# Designing a nanobody against Vibrio pyridoxamine 5-phosphate oxidase

The target was pyridoxamine 5-phosphate oxidase from Vibrio, possibly just one domain: MSINLSNLSASEKNKIELDKQASFLVWKLREAKAGPDEIDQAAAKIADDEEQASFLESVAKYKRVMGVA

The starting nanobody, numbered sequentially rather than by an antibody scheme: QVQLVESGGGLVQPGGSLRLSCAASGFTIEFYVMGWFRQDPGKEREFVAALSPIFGKTAYADSVKGRFTISRDNAKNTLYLQMNNPKPEDTAVYYCARARGALLTTTAEEYNYWGQGTQVTVSS

The two are predicted to dock like this:
Amino acid sequence: MSINLSNLSASEKNKIELDKQASFLVWKLREAKAGPDEIDQAAAKIADDEEQASFLESVAKYKRVMGVA
Amino acid sequence: QVQLVESGGGLVQPGGSLRLSCAASGFTIEFYVMGWFRQDPGKEREFVAALSPIFGKTAYADSVKGRFTISRDNAKNTLYLQMNNPKPEDTAVYYCARARGALLTTTAEEYNYWGQGTQVTVSS
């Protein structure tokens, strides 16, 4: 079953974008181009609590997938 | 609804050890800055230790460095304070707290959720 992405709420669209940002930042950590502080700073810019938690959940996912310590 | 419930307080002898627990509900502790504070009667809450989201960077008050360790168990959604070599000066009510933001902080005003506290008494 496919989901029509045009029907996503603003919050759901924000979480998709934050997932992409999380992937990029974890990639930077793996490549030693950033430190954990950059992730904390990115999270701090997210005003909505649910979106902030979603971003950090995505970070934890990509940390595991990419083998970052 | 966010709840923080401390436990594990009690009487401990100097040179002994005690581990405090903070069971969290309504949120996932891995994704927040978590901290321990303590308070003597009639005084302001004093920072003890803090732990950052995910990667677990720590900060400690100078008075507890090398003796206390903050940690978490993400599977149990529980924060810990391991108190080794406690001193009579460590006698206080200990509070678990969650910060409003994602940046590691030692400032009590940046924490917006607090537990009820647990008493630790270090005998002389």

Every structure and outcome here was computed, and none was confirmed by experiment.

## The three binding loops

Trial 1 put phenylalanine in place of the nanobody's Ser52 and leucine in place of Ile54, both in CDR2, and lysine in place of Arg98 in CDR3. The starting design, our baseline, had no reliable placement on the target, so their contacts were unknown. The variant behaved in the prediction as a weaker binder. It too lacked a placement, leaving no contacts to explain why.

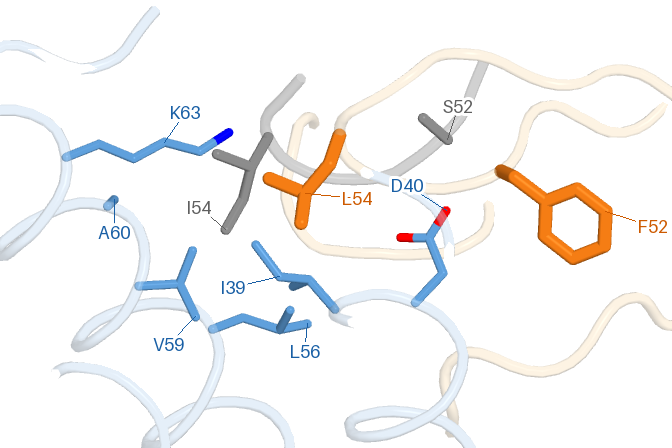
Leu54 and Phe52 with target Ile39, Asp40, Leu56, Val59, Ala60 and Lys63; old side chains are gray, new ones orange and target residues blue. Dashes in these pictures mark polar contacts in a single prediction; the text follows the consensus of the predictions, so the two can differ.

Trial 2 put valine in place of Phe31 (CDR1), arginine in place of Lys57 (CDR2) and phenylalanine in place of Gly101 (CDR3), again without known contacts. If tested, it was expected to come out ahead, and it became the baseline. Val31 rested against target Leu56 and Glu57, Arg57 formed salt bridges with target Asp37 and Asp40, and Phe101 grazed target Gln52. Nonpolar packing and charge pairing plausibly cooperated, but no change could claim the credit alone.

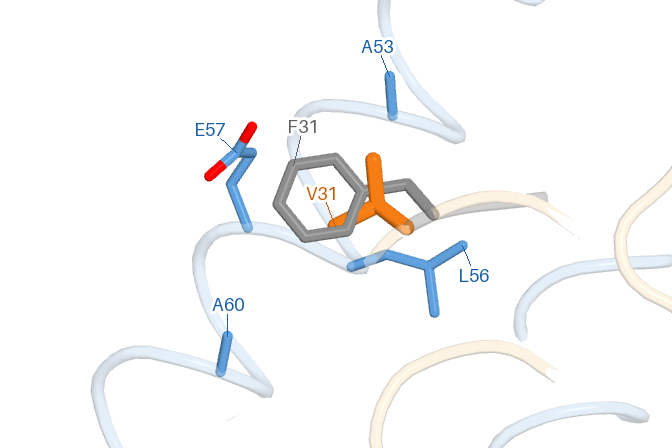
Valine in place of Phe31, with target Ala53, Leu56, Glu57 and Ala60.

Trial 3 put tyrosine in place of Arg57, the partner of those two aspartates. The prediction placed it below the baseline. No convincing pose remained, probably because a neutral ring could not replace the charge pairing.

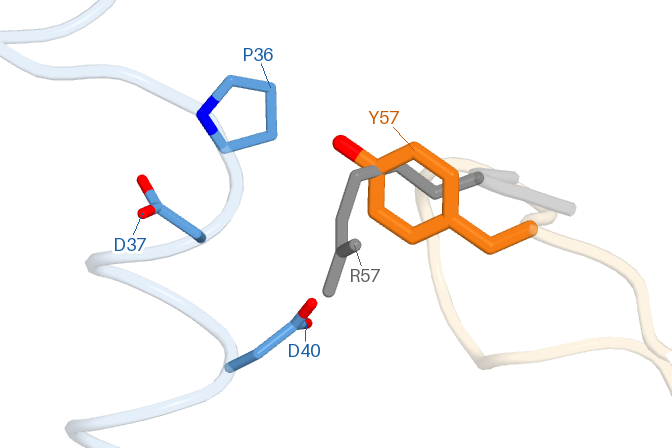
Tyrosine in place of Arg57, with target Pro36, Asp37 and Asp40.

## CDR1 and its neighbors

Trial 4 put asparagine in place of Thr28, which brushed target Glu57, arginine in place of Val31, which lay against target Leu56 and Glu57, and asparagine in place of the salt-bridging Arg57. Here was the deal: predicted binding was far worse. The pose became uncertain, perhaps from giving up a compact nonpolar contact and the salt bridges together.

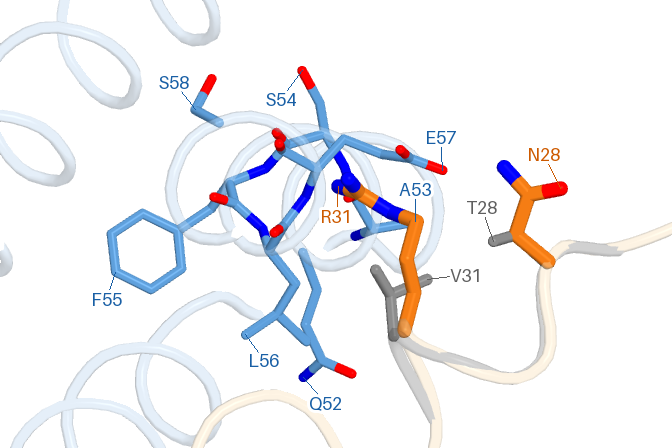
Arg31 and Asn28, overlaid on the earlier pose, with target residues Gln52 through Ser58.

Trial 5 put aspartate in place of Tyr32, which only grazed target Ala53. The variant behaved as a severely compromised binder in the model, with no dependable pose. Nearby target Asp49 and Glu50 may have repelled the added negative charge.

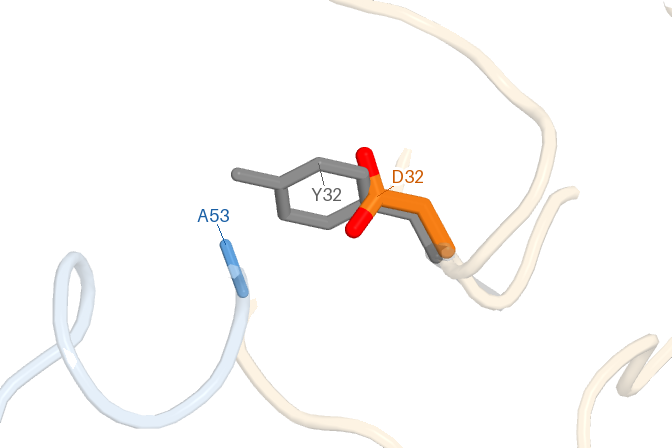
Aspartate in place of Tyr32, overlaid on the earlier pose, with target Ala53.

Trial 6 put phenylalanine in place of Glu30, tryptophan in place of Tyr32 and methionine in place of Ala102. Glu30 had skimmed target Ala60 and Arg64, Tyr32 had skimmed Ala53, and Ala102, in CDR3, had sat against Ala43. In a test, this variant would be expected to fall far behind. It found no clear placement; three larger side chains may have crowded the interface.

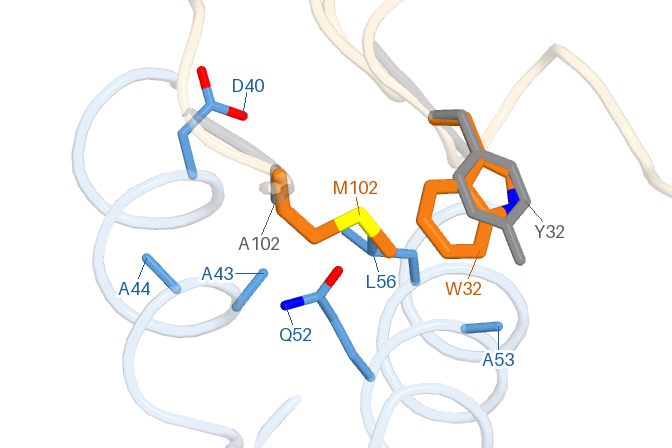
Met102 and Trp32, overlaid on the earlier pose, with target Asp40, Ala43, Ala44, Gln52, Ala53 and Leu56.

Trial 7 put arginine in place of both Ser52 and Phe55, and alanine in place of Arg100. Ser52 had lightly touched target Asp40, and Arg100 target Asp49 and Gln52, while Phe55 nestled against target Leu29, Pro36, Lys63 and Ala69. The calculation put the variant far below the baseline, without a reliable pose. Pushing a charge into Phe55's largely nonpolar surroundings was one plausible cause.

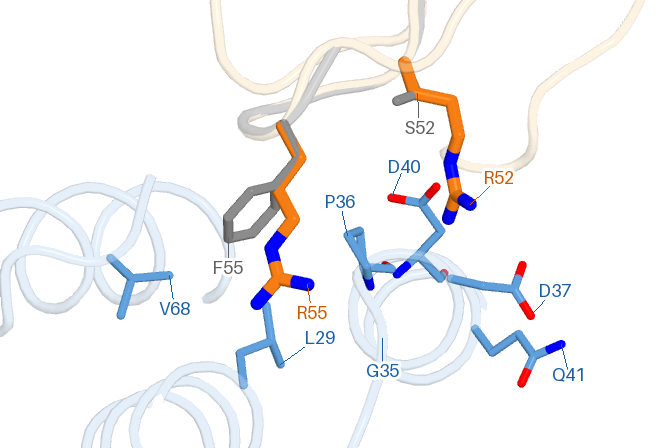
Arg55 and Arg52, overlaid on the earlier pose, with target Leu29, Pro36, Asp37 and Asp40 among the residues drawn.

Trial 8 put arginine in place of Tyr32, with its faint contact to target Ala53. This one was predicted to bind better and became the baseline. Arg32 formed a salt bridge with target Glu50, suggesting, alongside the aspartate result, a preference for positive charge here. Other contacts shifted too: Arg100 and Phe101 settled against target Asp49, Phe55 traded target Lys63 and Ala69 for Ile39, and Leu103 left target Ala44.

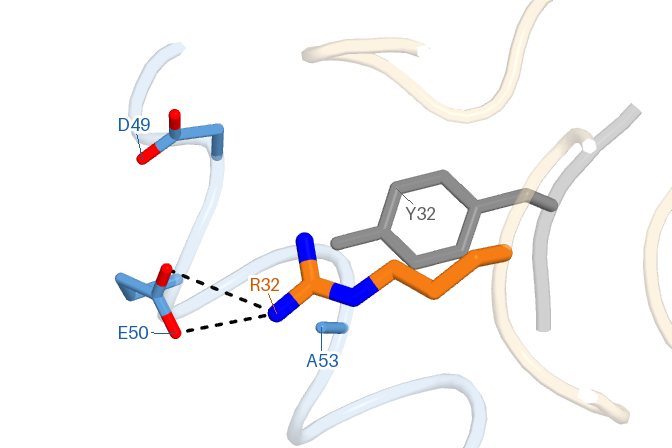
Arginine in place of Tyr32, with target Asp49, Glu50 and Ala53.

Trial 9 put asparagine in place of Thr28, still just brushing target Glu57, and serine in place of CDR3's Leu103, now without a stable contact. The variant behaved as an improved binder in the model, and both changes were kept. Asn28 leaned on target Glu57 and hydrogen-bonded to it, while Ser103 made no lasting contact. The amide's bond offered a likely explanation, though neither change was tried alone, and Asn28 had not rescued trial 4.

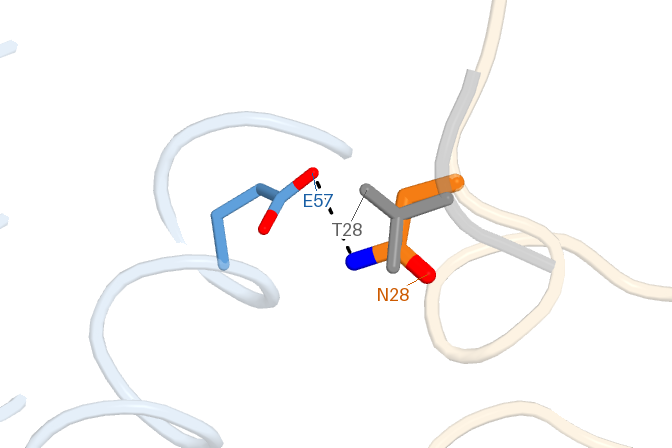
Asparagine in place of Thr28, with target Glu57.

## CDR2 and the flanking loops

Trial 10 put leucine in place of Arg57, still paired with target Asp37 and Asp40, and lysine in place of Arg98, which grazed target Glu50. If tested, it was expected to trail the baseline. Neither new residue held on to the target, and the missing salt bridges seemed the likelier cause.

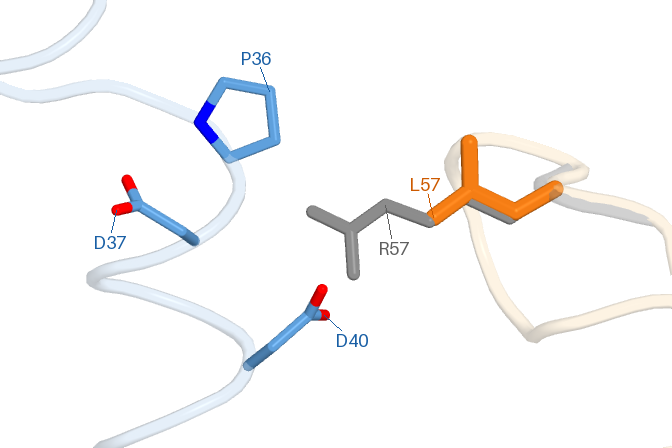
Leucine in place of Arg57, with target Pro36, Asp37 and Asp40.

Trial 11 put valine in place of Ile54, which lay across target Leu56, Val59, Ala60 and Lys63 on one helix. The prediction placed it about level, so the baseline kept isoleucine. Val54 retained only target Leu56 and Lys63, but Phe55 regained Lys63, perhaps compensating for the shorter side chain.

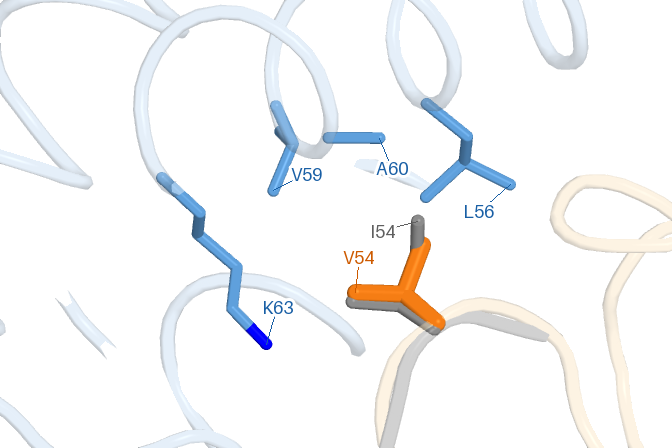
Valine in place of Ile54, with target Leu56, Val59, Ala60 and Lys63.

Trial 12 put methionine in place of Ile54, on that same patch. This time, predicted binding was far worse. Met54 still reached target Leu56, Val59 and Ala60, and losing Lys63 hardly explained so large a drop. The site may have preferred the stiffer shape of isoleucine and valine, which both branch near the backbone.

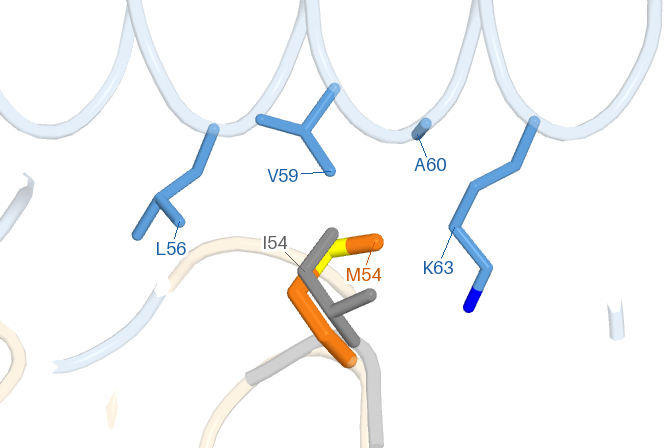
Methionine in place of Ile54, with target Leu56, Val59, Ala60 and Lys63.

Trial 13 put tyrosine in place of Val31, serine in place of Phe55 and histidine in place of Arg57. The old residues had engaged, respectively, target Leu56 and Glu57; Leu29, Pro36 and Ile39; and Asp37 and Asp40. The modelled variant behaved as a greatly weakened binder and had no trustworthy pose. With three contact sites disturbed, the blame could not be divided.

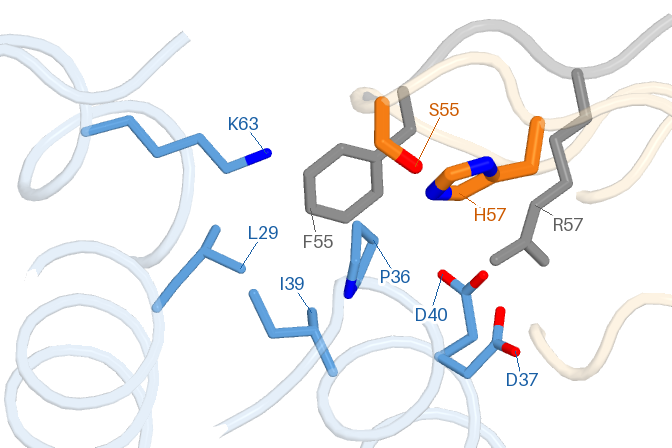
Ser55 and His57, with target Leu29, Pro36, Asp37, Ile39, Asp40 and Lys63.

Trial 14 put arginine in place of Val31, beside target Leu56 and Glu57, and leucine in place of Phe101, which rested on target Asp49. A test would be expected to leave it far behind the baseline. No firm pose emerged. Like trials 4 and 13, it suggested that position 31 had little room for bulk, though other changes always came along.

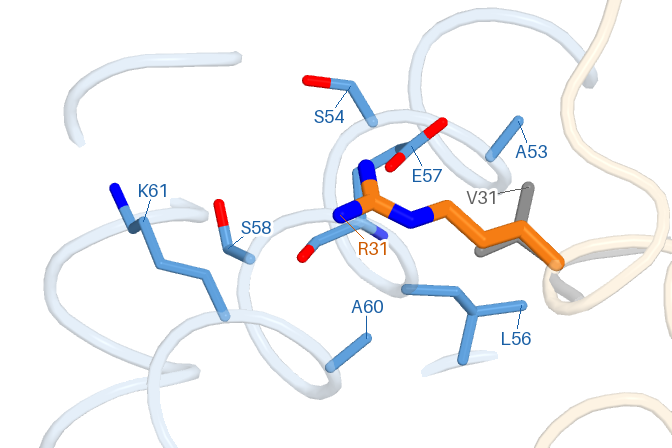
Arginine in place of Val31, overlaid on the earlier pose, with target Ala53, Leu56, Glu57 and Ala60 among the residues drawn.

Trial 15 put leucine in place of Phe55, which covered target Leu29, Pro36 and Ile39, and histidine in place of Phe101, against target Asp49. The calculation ranked it below the baseline. Leu55 kept Pro36 and Ile39 but missed Leu29; His101 hydrogen-bonded to Asp49, while Arg100 lost its packing there. The new bond apparently did not repay the lost packing.

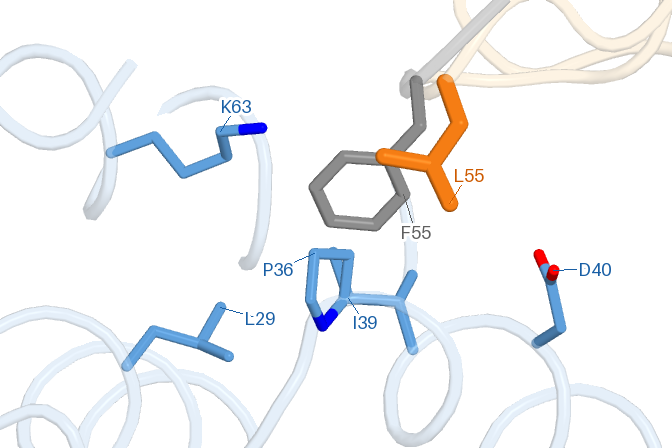
Leucine in place of Phe55, with target Leu29, Pro36, Ile39, Asp40 and Lys63.

Trial 16 put isoleucine in place of Phe55, on that same nonpolar cluster, and serine in place of the salt-bridging Arg57. The upshot was much weaker predicted binding. The placement became unreliable, plausibly because CDR2 surrendered both its broad ring and its pairing with the target's aspartates.

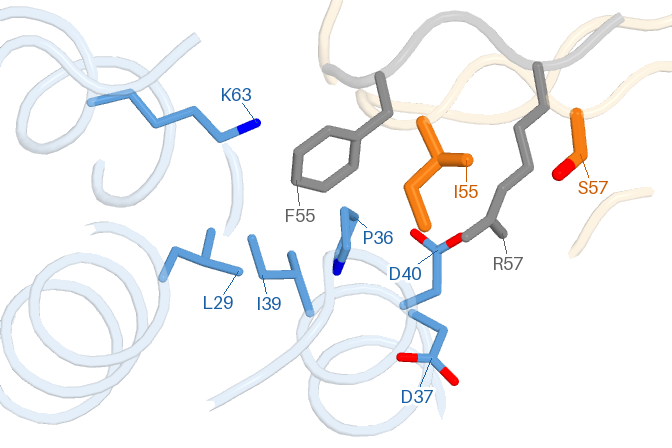
Ile55 and Ser57, with target Leu29, Pro36, Asp37, Ile39, Asp40 and Lys63.

## The interface as a whole

The best design came from trial 9 and carried Asn28, Val31, Arg32, Arg57, Phe101 and Ser103. It was predicted to bind far better than the start, with moderate confidence in its interface.

Its sequence was: QVQLVESGGGLVQPGGSLRLSCAASGFNIEVRVMGWFRQDPGKEREFVAALSPIFGRTAYADSVKGRFTISRDNAKNTLYLQMNNPKPEDTAVYYCARARFASLTTTAEEYNYWGQGTQVTVSS

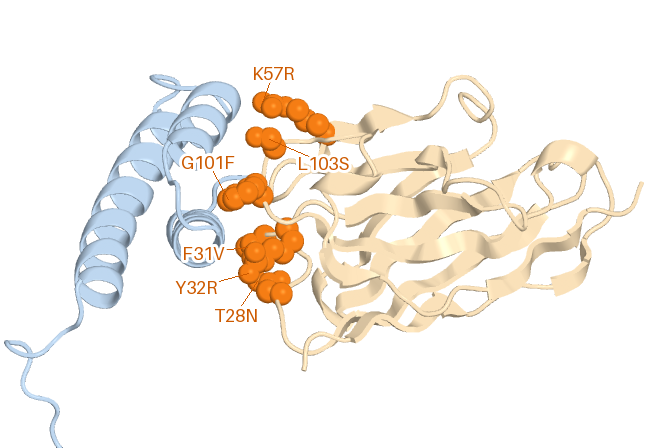
The final complex, with the target pale blue, the nanobody pale orange and side chains that differ from the start as orange spheres.

The predictions favored nonpolar packing on the target's helices, flanked by positive charges. The packing came from compact Val31 and Pro53 against target Leu56, branched isoleucine or valine at 54 beside them, and aromatic Phe55 over target Leu29, Pro36 and Ile39. The charges came from Arg57, facing target Asp37 and Asp40, and Arg32, facing target Glu50. Around these, Asn28 hydrogen-bonded to target Glu57, Arg100 and Phe101 rested on target Asp49, and Ala102's backbone hydrogen-bonded to target Gln52.

Single changes argued against aspartate at 32, methionine at 54 and tyrosine at 57. With less certainty, combined changes argued against bulk at 31, giving up the ring at 55, and other neutral residues at 57.